The target was a phage tail protein from Fructilactobacillus.

Target sequence: MPVVEAKQLIQSAKFDWIDNIYQTSNELSLKDKTGQTSAVLTEVESQPARIANNTFKGWTSTIEVQLFYKIFNPNQSFNLLQAEIQLAKLFIQNGWNVQRSEGHVNDPFTNQITKTFYFRKTIGGI

Starting minibinder: SKQNVRVIQDMALEYVRELLTDPEFRKKTGKSLQPKSFKKIEKQVKKLAKDFYKEFIEGDKESQKILDDFPENQIEIILSN

Co-folded model of the target and the binder:
């Protein structure tokens, strides 16, 4: 499953700034985890690709990766741009394209700064 | 690809926009910003991001393996001049 592949990819990078990696569930709550940075992965698109393949149809999958940054103390600093480019580089170098990146917004429930990426990969074919 | 380059450029431009428009972000970075042509700054930031992409994301095998961070300090230099 593409979302499992994406989770394993982030886990393998061992980023010291990502504390938790979740695949989306209906009852996921981050309210008690605002002291930690979480990545939440959701499959948002899975469809046949138009790419011609020998005996195997290609698939295009899009994974949403939402970063919920921990609430920083006033004296803490964190290089958001650097961290986010490291994540994008990881996916690009492993066969994903960055379909879209959204700007920073505050989560209305936890007041955490959030960043959202959409990574897309076509699977199959020779 | 052109899409990947464009997204990386947009990310760098968003960072610049936050520095220019968000007083708390400026306070955290210790920046004292002076009025500058945004168009000139935009061009420099886009070039930096594109050059980074070409060298370290799509560069040769050794360059691709370098886990060097995007040079955020060079953006700060652009904004300080």
């Amino acid at each position: 499953m593409p979302v499992v592949e994406a989770k394993q990819l982030i886990q393998s990078a061992k980023f010291d700034w990502i504390d938790n990696i979740y695949q989306t569930s209906n009852e996921l709550s981050l309210k008690d985890k605002t002291g930690q940075t979480s990545a939440v992965l959701t499959e948002v698109e899975s469809q046949p690709a138009r790419i011609a393949n020998n005996t195997f149809k290609g698939w295009t999958s899009t994974i949403e990766v939402q970063l919920f940054y921990k609430i920083f103390n006033p004296n803490q600093s964190f290089n958001l741009l650097q961290a986010e480019i490291q994540l994008a580089k990881l996916f690009i170098q492993n066969g994903w394209n960055v379909q879209r990146s959204e700007g920073h917004v505050n989560d209305p429930f936890t007041n955490q700064i959030t960043k959202t990426f959409y990574f897309r990969k076509t699977i199959g074919g020779i | 690809s052109k899409q990947n380059v464009r997204v990386i450029q947009d990310m760098a431009l968003e960072y610049v926009r936050e520095l220019l428009t968000d007083p708390e972000f400026r306070k955290k970075t210790g920046k004292s910003l002076q009025p500058k042509s945004f168009k000139k700054i935009e061009k420099q930031v886009k070039k930096l991001a594109k050059d980074f992409y070409k060298e370290f994301i799509e560069g040769d095998k050794e360059s691709q393996k370098i886990l060097d961070d995007f040079p955020e300090n060079q953006i700060e230099i652009i904004l300080s001049n």

Every structure and binding outcome here was predicted by computer, and none was measured in an experiment.

We began with p.Ala12Leu and p.Leu67Gln in the binder, which together came out equivalent to the starting design in predicted binding. On the binder's first helix, Leu12 reached target Leu81, which alanine had only grazed. In a binder loop, Gln67 gave up leucine's faint contact with target Gln86 and Lys89. The two may have offset each other, and the starting design remained the incumbent, our best so far.

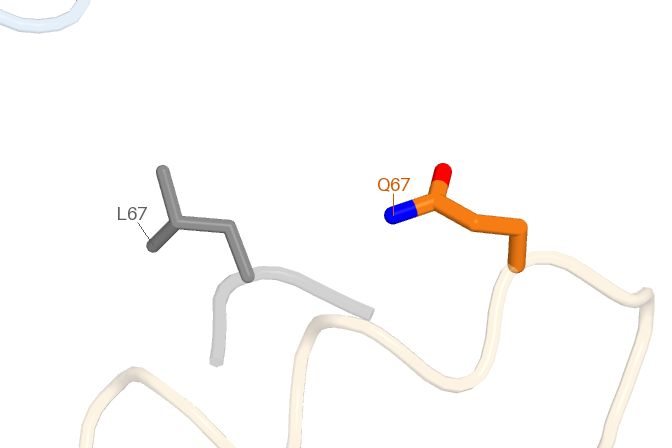
Here is p.Leu67Gln, with the old binder laid onto the new pose, the old side chain gray and the new one orange; target residues, blue in the close-ups, are too distant to appear. Here and below, any dashes link polar atoms that lie close in one sampled model; the text goes by what most predictions agree on, which may be fewer bonds.

The pair p.Met11Asp and p.Glu72Asn was worth a look, because it severely impaired predicted binding, leaving no reliable pose. Binder Met11 had lain across target Glu84, Ile85, Ser101 and Phe117, while binder Glu72 had touched target Asn79. A short, charged aspartate probably could not cover that partly greasy patch, especially beside an acidic neighbor, though the second replacement may have contributed.

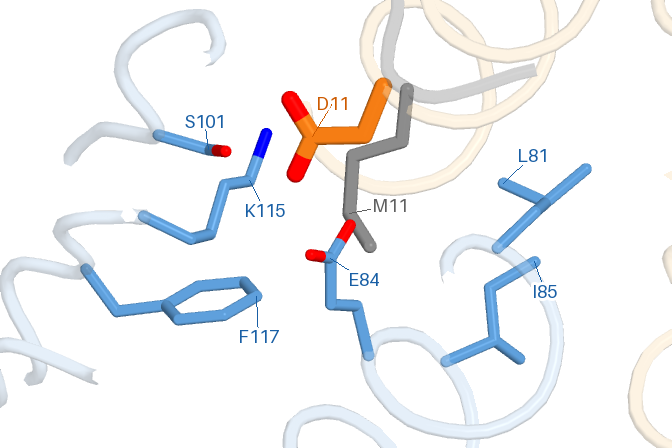
This view lays p.Met11Asp onto the earlier pose, among target Leu81, Glu84, Ile85, Ser101, Lys115 and Phe117.

The variant with p.Asn4Phe, p.Tyr15Trp and p.Tyr53Gln underperformed the incumbent in modelled binding. Binder Asn4 had hydrogen-bonded to target Asn97 and the backbone of Val98. A phenyl ring cannot make those bonds, and it rested on target Lys89 and Ile92 instead. Binder Trp15 still met target Leu81, while Gln53 lost a marginal contact with target Ile92. The pose shifted, and binder Gln3 let go of the target's Gln99 backbone.

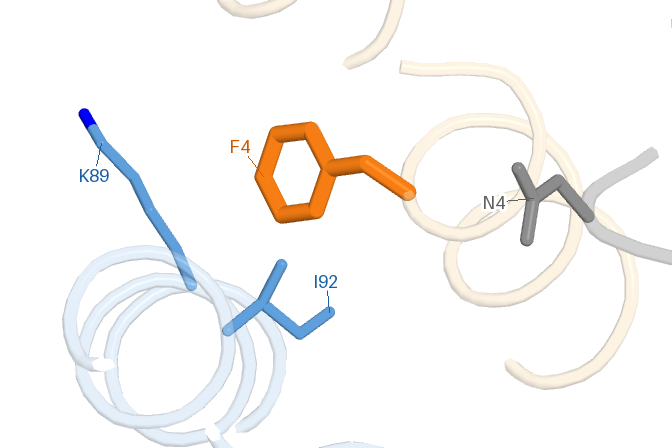
The replacement p.Asn4Phe is shown by target Lys89 and Ile92, with the old binder laid onto the new pose.

The combined effect of p.Glu14Gln, p.Phe70Trp and p.Ile75Met on predicted binding was neutral. Binder Gln14 stayed against target Gly103 but, being uncharged, lost the salt bridge to target Lys115. Binder Trp70 lost phenylalanine's hold on target Leu81 and Ile85, while Met75, in the fourth helix, settled onto that same leucine. Gains may have balanced losses, and the incumbent stayed.

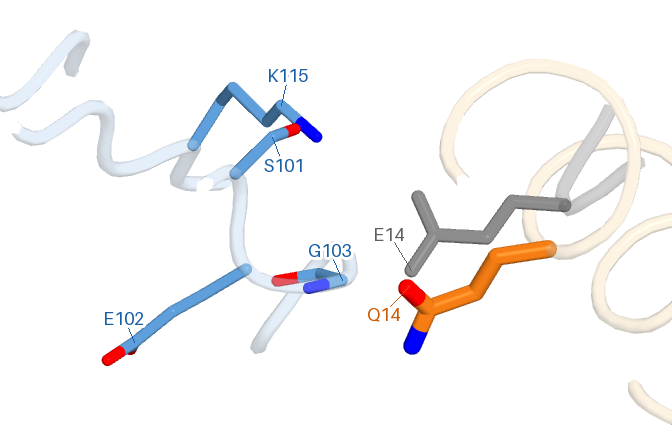
Here p.Glu14Gln appears with target Ser101, Glu102, Gly103 and Lys115.

Predicted binding strength with p.Phe56Arg and p.Ile57Leu seemed far lower than the incumbent's, and no dependable pose emerged. In the binder's third helix, Ile57 had rested on target Lys89 and Ile92, whereas Phe56 only skimmed target Lys89 and Gln93. Arginine might have been repelled by the lysine, or the aromatic ring might have been supporting the binder's own fold.

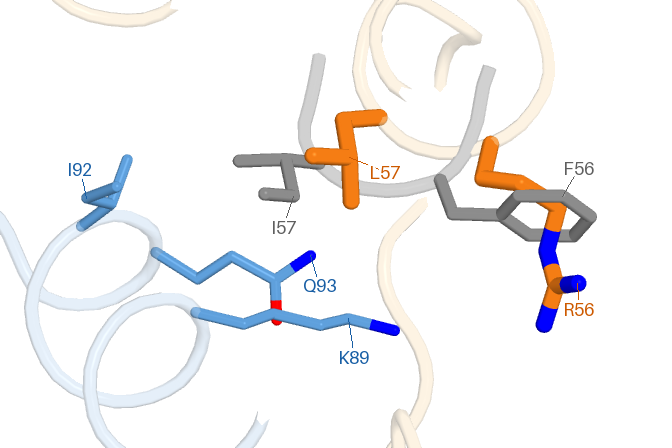
Both p.Ile57Leu and p.Phe56Arg are laid onto the earlier pose, beside target Lys89, Ile92 and Gln93.

Set against the incumbent, p.Phe25Glu, p.Phe56Asp and p.Phe70Tyr came out far worse in predicted binding, with no trustworthy pose. Binder Phe25, in the second helix, had made no stable target contact, and tyrosine added a hydroxyl where Phe70 had met target Leu81 and Ile85. Position 56 had now accompanied a collapse with either charge, which suggested that lost hydrophobic bulk mattered more than repulsion.

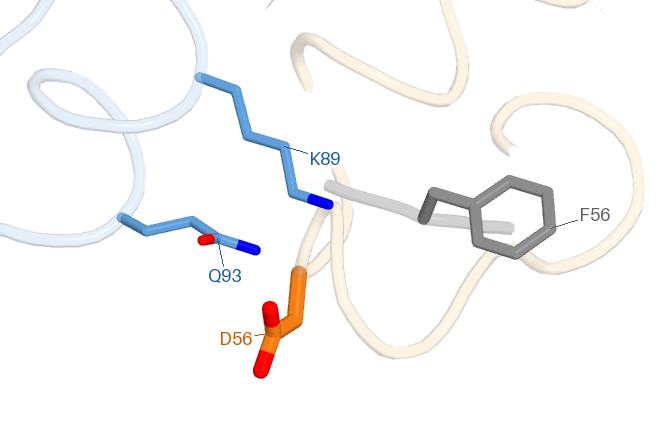
This view places p.Phe56Asp on the earlier pose, near target Lys89 and Gln93.

The pair p.Tyr15Lys and p.Phe52Lys deserved a look, because it sharply weakened predicted binding and left the pose unresolved. Binder Tyr15 had covered target Leu81, and binder Phe52 had covered target Ile85. Those nonpolar side chains sit one turn apart on a target helix, and charged lysines were probably poor substitutes for the rings that had shielded them.

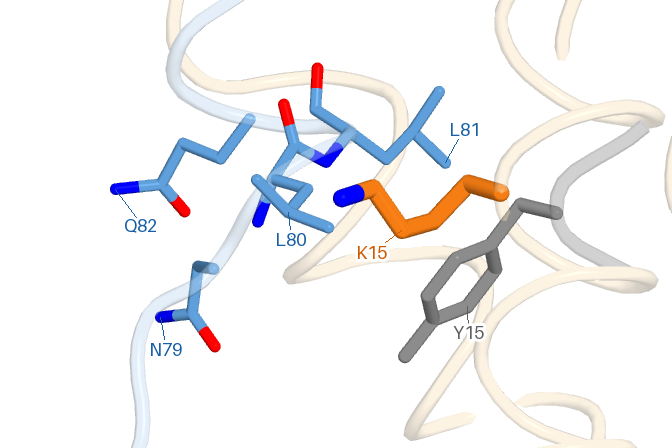
The replacement p.Tyr15Lys is laid onto the earlier pose, with target Asn79, Leu80, Leu81 and Gln82.

In modelled binding, the variant with p.Glu14Pro, p.Phe56Trp and p.Ile75Val fell far short of the incumbent, without a convincing pose. Proline removed the binder's salt bridge to target Lys115, but losing that had been tolerated with glutamine. A likelier problem was proline's tendency to break a helix. The bulkier Trp56 could also have interfered, while binder Ile75 had only brushed target Leu81.

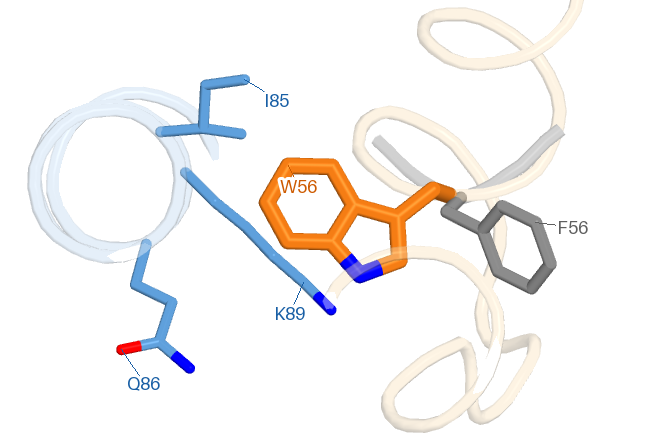
Here p.Phe56Trp is shown with target Ile85, Gln86 and Lys89.

The effect of p.Arg6Lys and p.Ile66Glu on predicted binding was neutral. Binder position 6 had no lasting target contact with either residue. In a binder loop, Glu66 lost the backbone hydrogen bond that Ile66 had made to target Lys89. Elsewhere, binder Phe25 and Lys28 reached target Leu80 and Ile113, respectively, perhaps compensating. The incumbent was unchanged.

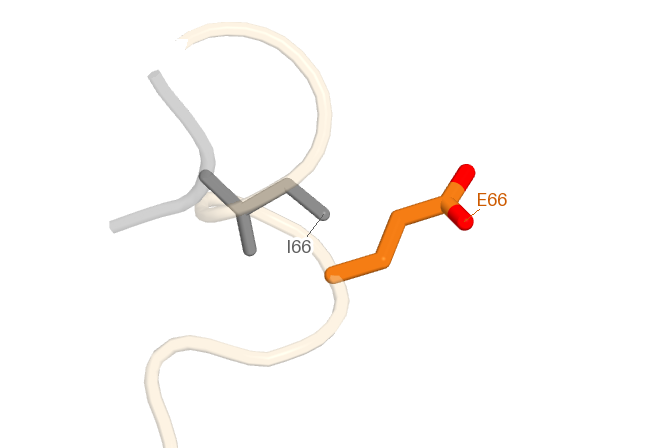
This is p.Ile66Glu, with the old binder laid onto the new pose and no target residue near enough to draw.

With p.Gln3Pro and p.Glu18Leu, predicted binding strength seemed much lower than the incumbent's. Binder Pro3 lost glutamine's hydrogen bond to the target's Gln99 backbone. Binder Leu18 still leaned on target His104 but could not hydrogen-bond to it as glutamate had. The pose moved, and losing two polar anchors along the first helix plausibly outweighed the new contacts made by binder Phe25 and Lys28.

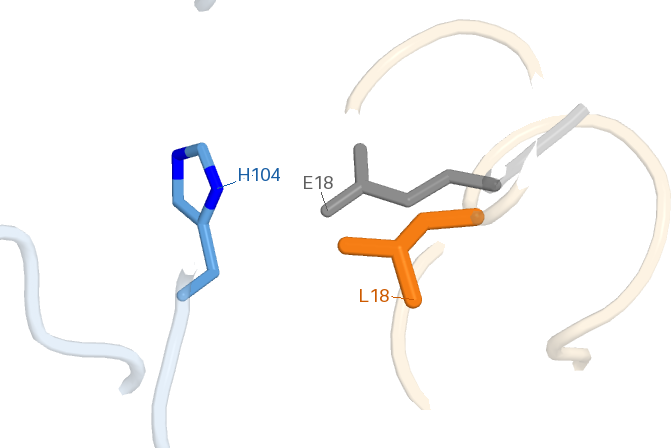
The replacement p.Glu18Leu appears beside target His104.

Compared with the incumbent, p.Ser1Gln, p.Ile8Gly and p.Phe52Asn came out far worse in predicted binding, and no pose was credible. Binder Ser1 and Ile8 had only grazed target Asn97 and Ala88, respectively, but glycine can destabilize a helix. Asparagine also removed the binder's aromatic cover from target Ile85, making this another collapse that involved a polar residue at position 52.

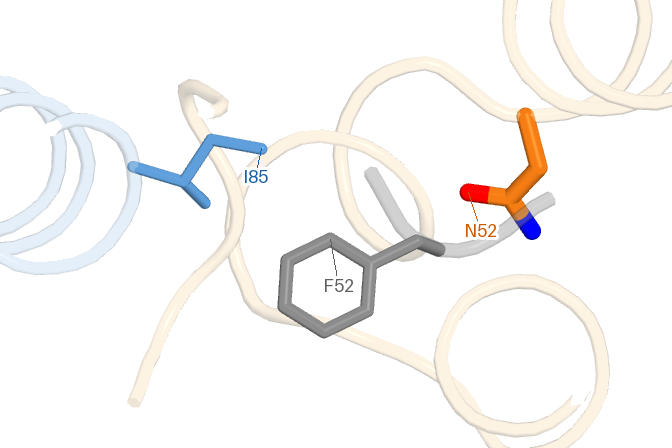
Here p.Phe52Asn is laid onto the earlier pose, next to target Ile85.

The pair p.Gly59Pro and p.Asp60Gly was worth a look, because it improved predicted binding. Neither binder loop position had held a stable target contact. Now Pro59 set its nonpolar ring against target Ile92, while Gly60 stayed clear. Binder Ile8 also reached target Ile85, and binder Asp68 formed a salt bridge with target Lys89. A rigid proline beside a flexible glycine may have reshaped the loop favorably. Both were carried forward in the new incumbent.

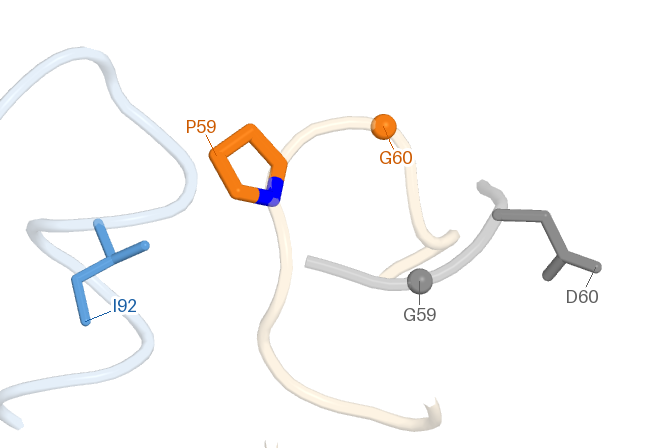
Both p.Gly59Pro and p.Asp60Gly are shown near target Ile92, with the old binder laid onto the new pose.

The variant with p.Met11Val and p.Glu72Gln greatly underperformed that incumbent in modelled binding, giving no reliable pose. Binder Met11 had spanned target Glu84, Ile85 and Phe117, and binder Glu72 had by now been hydrogen-bonding to target Asn79 and Gln82. Valine is nonpolar but short and branched, so it may have lacked methionine's reach. This variant alone could not separate the two replacements.

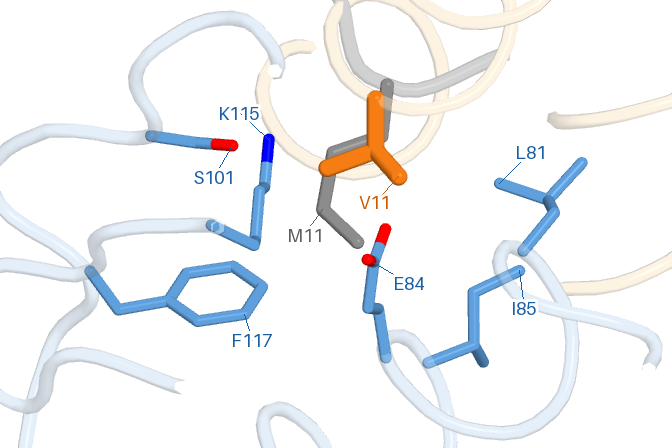
This view shows p.Met11Val among target Leu81, Glu84, Ile85, Ser101, Lys115 and Phe117.

The effect of p.Arg26Gln, p.Glu62Asp and p.Glu72Gln on predicted binding was positive. Binder positions 26 and 62 had no stable target contact before or after. Like glutamate, binder Gln72 hydrogen-bonded to target Asn79 and Gln82 and lay against Leu81 and Gln82, while binder Ile8 slipped off target Ile85. These contacts did not explain the gain, but tolerance of Gln72 pointed to valine as the previous variant's problem. All three replacements joined the incumbent.

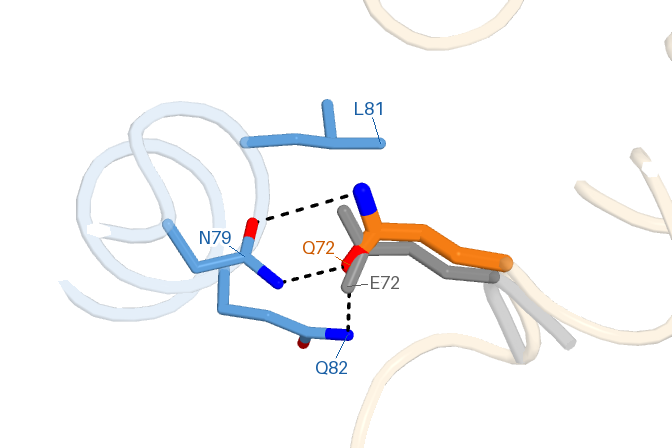
Here p.Glu72Gln appears with target Asn79, Leu81 and Gln82.

Predicted binding strength with p.Lys61Ile and p.Leu67Phe seemed level with the incumbent's. Binder position 61 only skimmed target Gln93 either way, and Phe67 rested on target Gln86 as leucine had. Extra hydrophobicity in these loop positions apparently offered little, and neither replacement was kept.

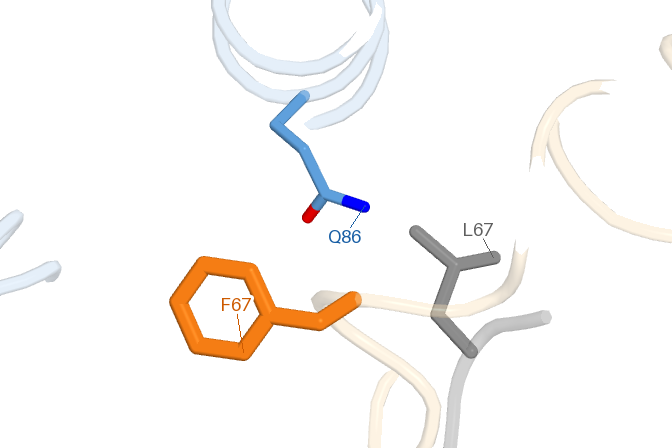
The replacement p.Leu67Phe is shown by target Gln86, with the old binder laid onto the new pose.

Set against the incumbent, p.Val7Ile and p.Leu67Tyr came out equivalent in predicted binding. The larger binder Ile7 extended valine's contact with target Val98 along the strand to Arg100 and Ser101. Binder Tyr67 kept target Gln86, added target Phe15 and hydrogen-bonded to the target's Ala13 backbone. The broader contact brought no clear benefit, so the incumbent stood.

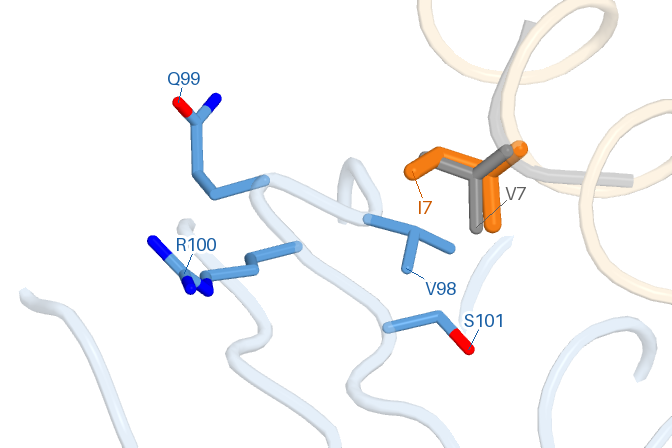
This view shows p.Val7Ile along target Val98, Gln99, Arg100 and Ser101.

The pair p.Glu14Pro and p.Phe56Ser merited a look, because it badly impaired predicted binding and left no dependable pose. In the incumbent, binder Glu14 hydrogen-bonded to target His104 as well as pairing with Lys115, and the backbone of binder Phe56 bonded to target Lys89 and Gln93. Proline probably disrupted the first helix, and little serine may have left the third poorly supported.

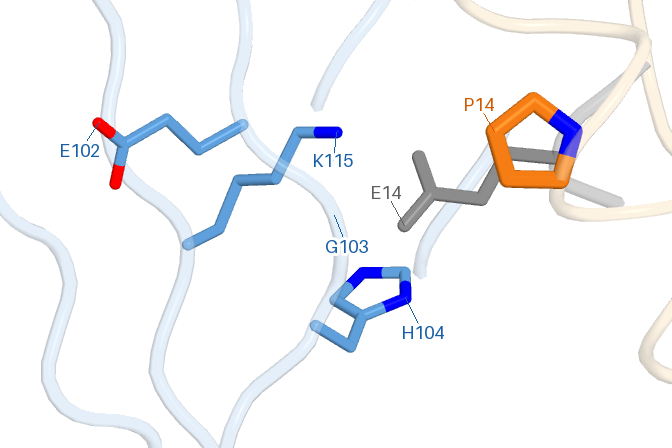
Here p.Glu14Pro is laid onto the earlier pose, near target Glu102, Gly103, His104 and Lys115.

In modelled binding, the variant with p.Asn4Phe, p.Glu18Asp and p.Phe70Gln trailed the incumbent by a wide margin. Binder Phe4 again traded hydrogen bonds for packing, here on target Ala88, Lys89 and Ile92. The shorter binder Asp18 scarcely reached target His104, and Gln70 abandoned target Leu81 and Ile85. With contacts weakened at three sites, the pose shifted.

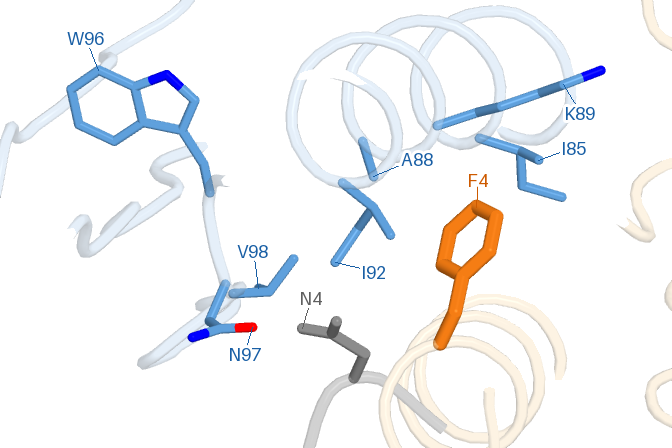
The replacement p.Asn4Phe appears among target Ile85, Ala88, Lys89, Ile92, Trp96, Asn97 and Val98.

The effect of p.Asn4Gln and p.Ile57Phe on predicted binding was strongly negative. Binder Gln4 kept the hydrogen bond to the target's Val98 backbone but lost the one to Asn97. Binder Phe57 still met target Lys89 and Ile92 but lost its backbone bond to Gln93. Binder Gln3 and Glu14 also lost their bonds to target Gln99 and His104, respectively, suggesting that the larger side chains disturbed a close fit.

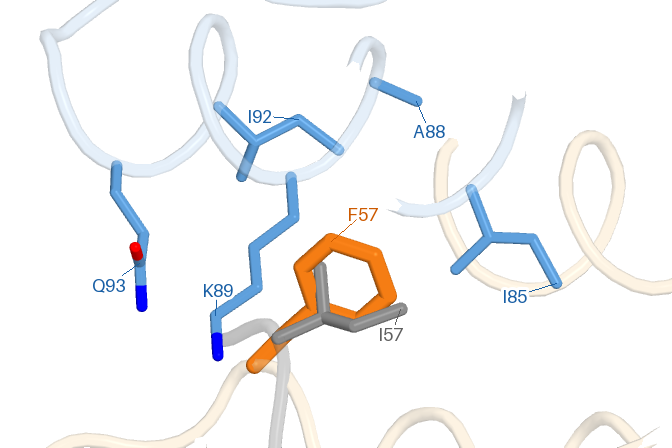
Here p.Ile57Phe is shown with target Ile85, Ala88, Lys89, Ile92 and Gln93.

The best design overall carried p.Arg26Gln, p.Gly59Pro, p.Asp60Gly, p.Glu62Asp and p.Glu72Gln. Its predicted binding was far better than the starting design's, and its interface was modelled with confidence.

Final sequence: SKQNVRVIQDMALEYVRELLTDPEFQKKTGKSLQPKSFKKIEKQVKKLAKDFYKEFIEPGKDSQKILDDFPQNQIEIILSN

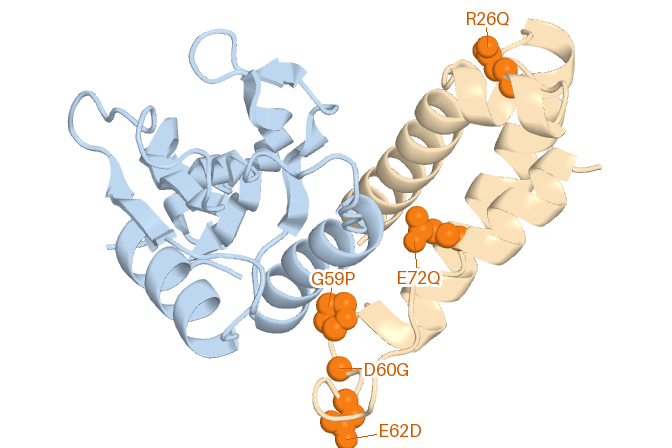
The whole final complex shows the target in pale blue and the binder in pale orange, with side chains that differ from the start as orange spheres.

So what did this target want? Because replacements always came in groups, the lessons for single positions were inferences. The predictions favored nonpolar cover for the target helix bearing Leu81, Ile85 and Ile92. That meant a long, flexible methionine at binder position 11, aromatic rings at 15, 52 and 70, isoleucine at 57, and a loop with Pro59 followed by Gly60.

Around that cover, the predictions favored polar side chains of the right length: binder Gln3 and Asn4 against the target strand from Asn97 to Gln99, Glu14 and Glu18 toward target His104, and Gln72 toward target Asn79 and Gln82. Binder positions 7 and 67 tolerated larger residues without a clear gain. The predictions argued against proline or glycine in the first helix, short side chains at 11, polar ones at 52 and bigger ones at 4. They also favored keeping binder Phe56, since every variant that replaced it lost its pose.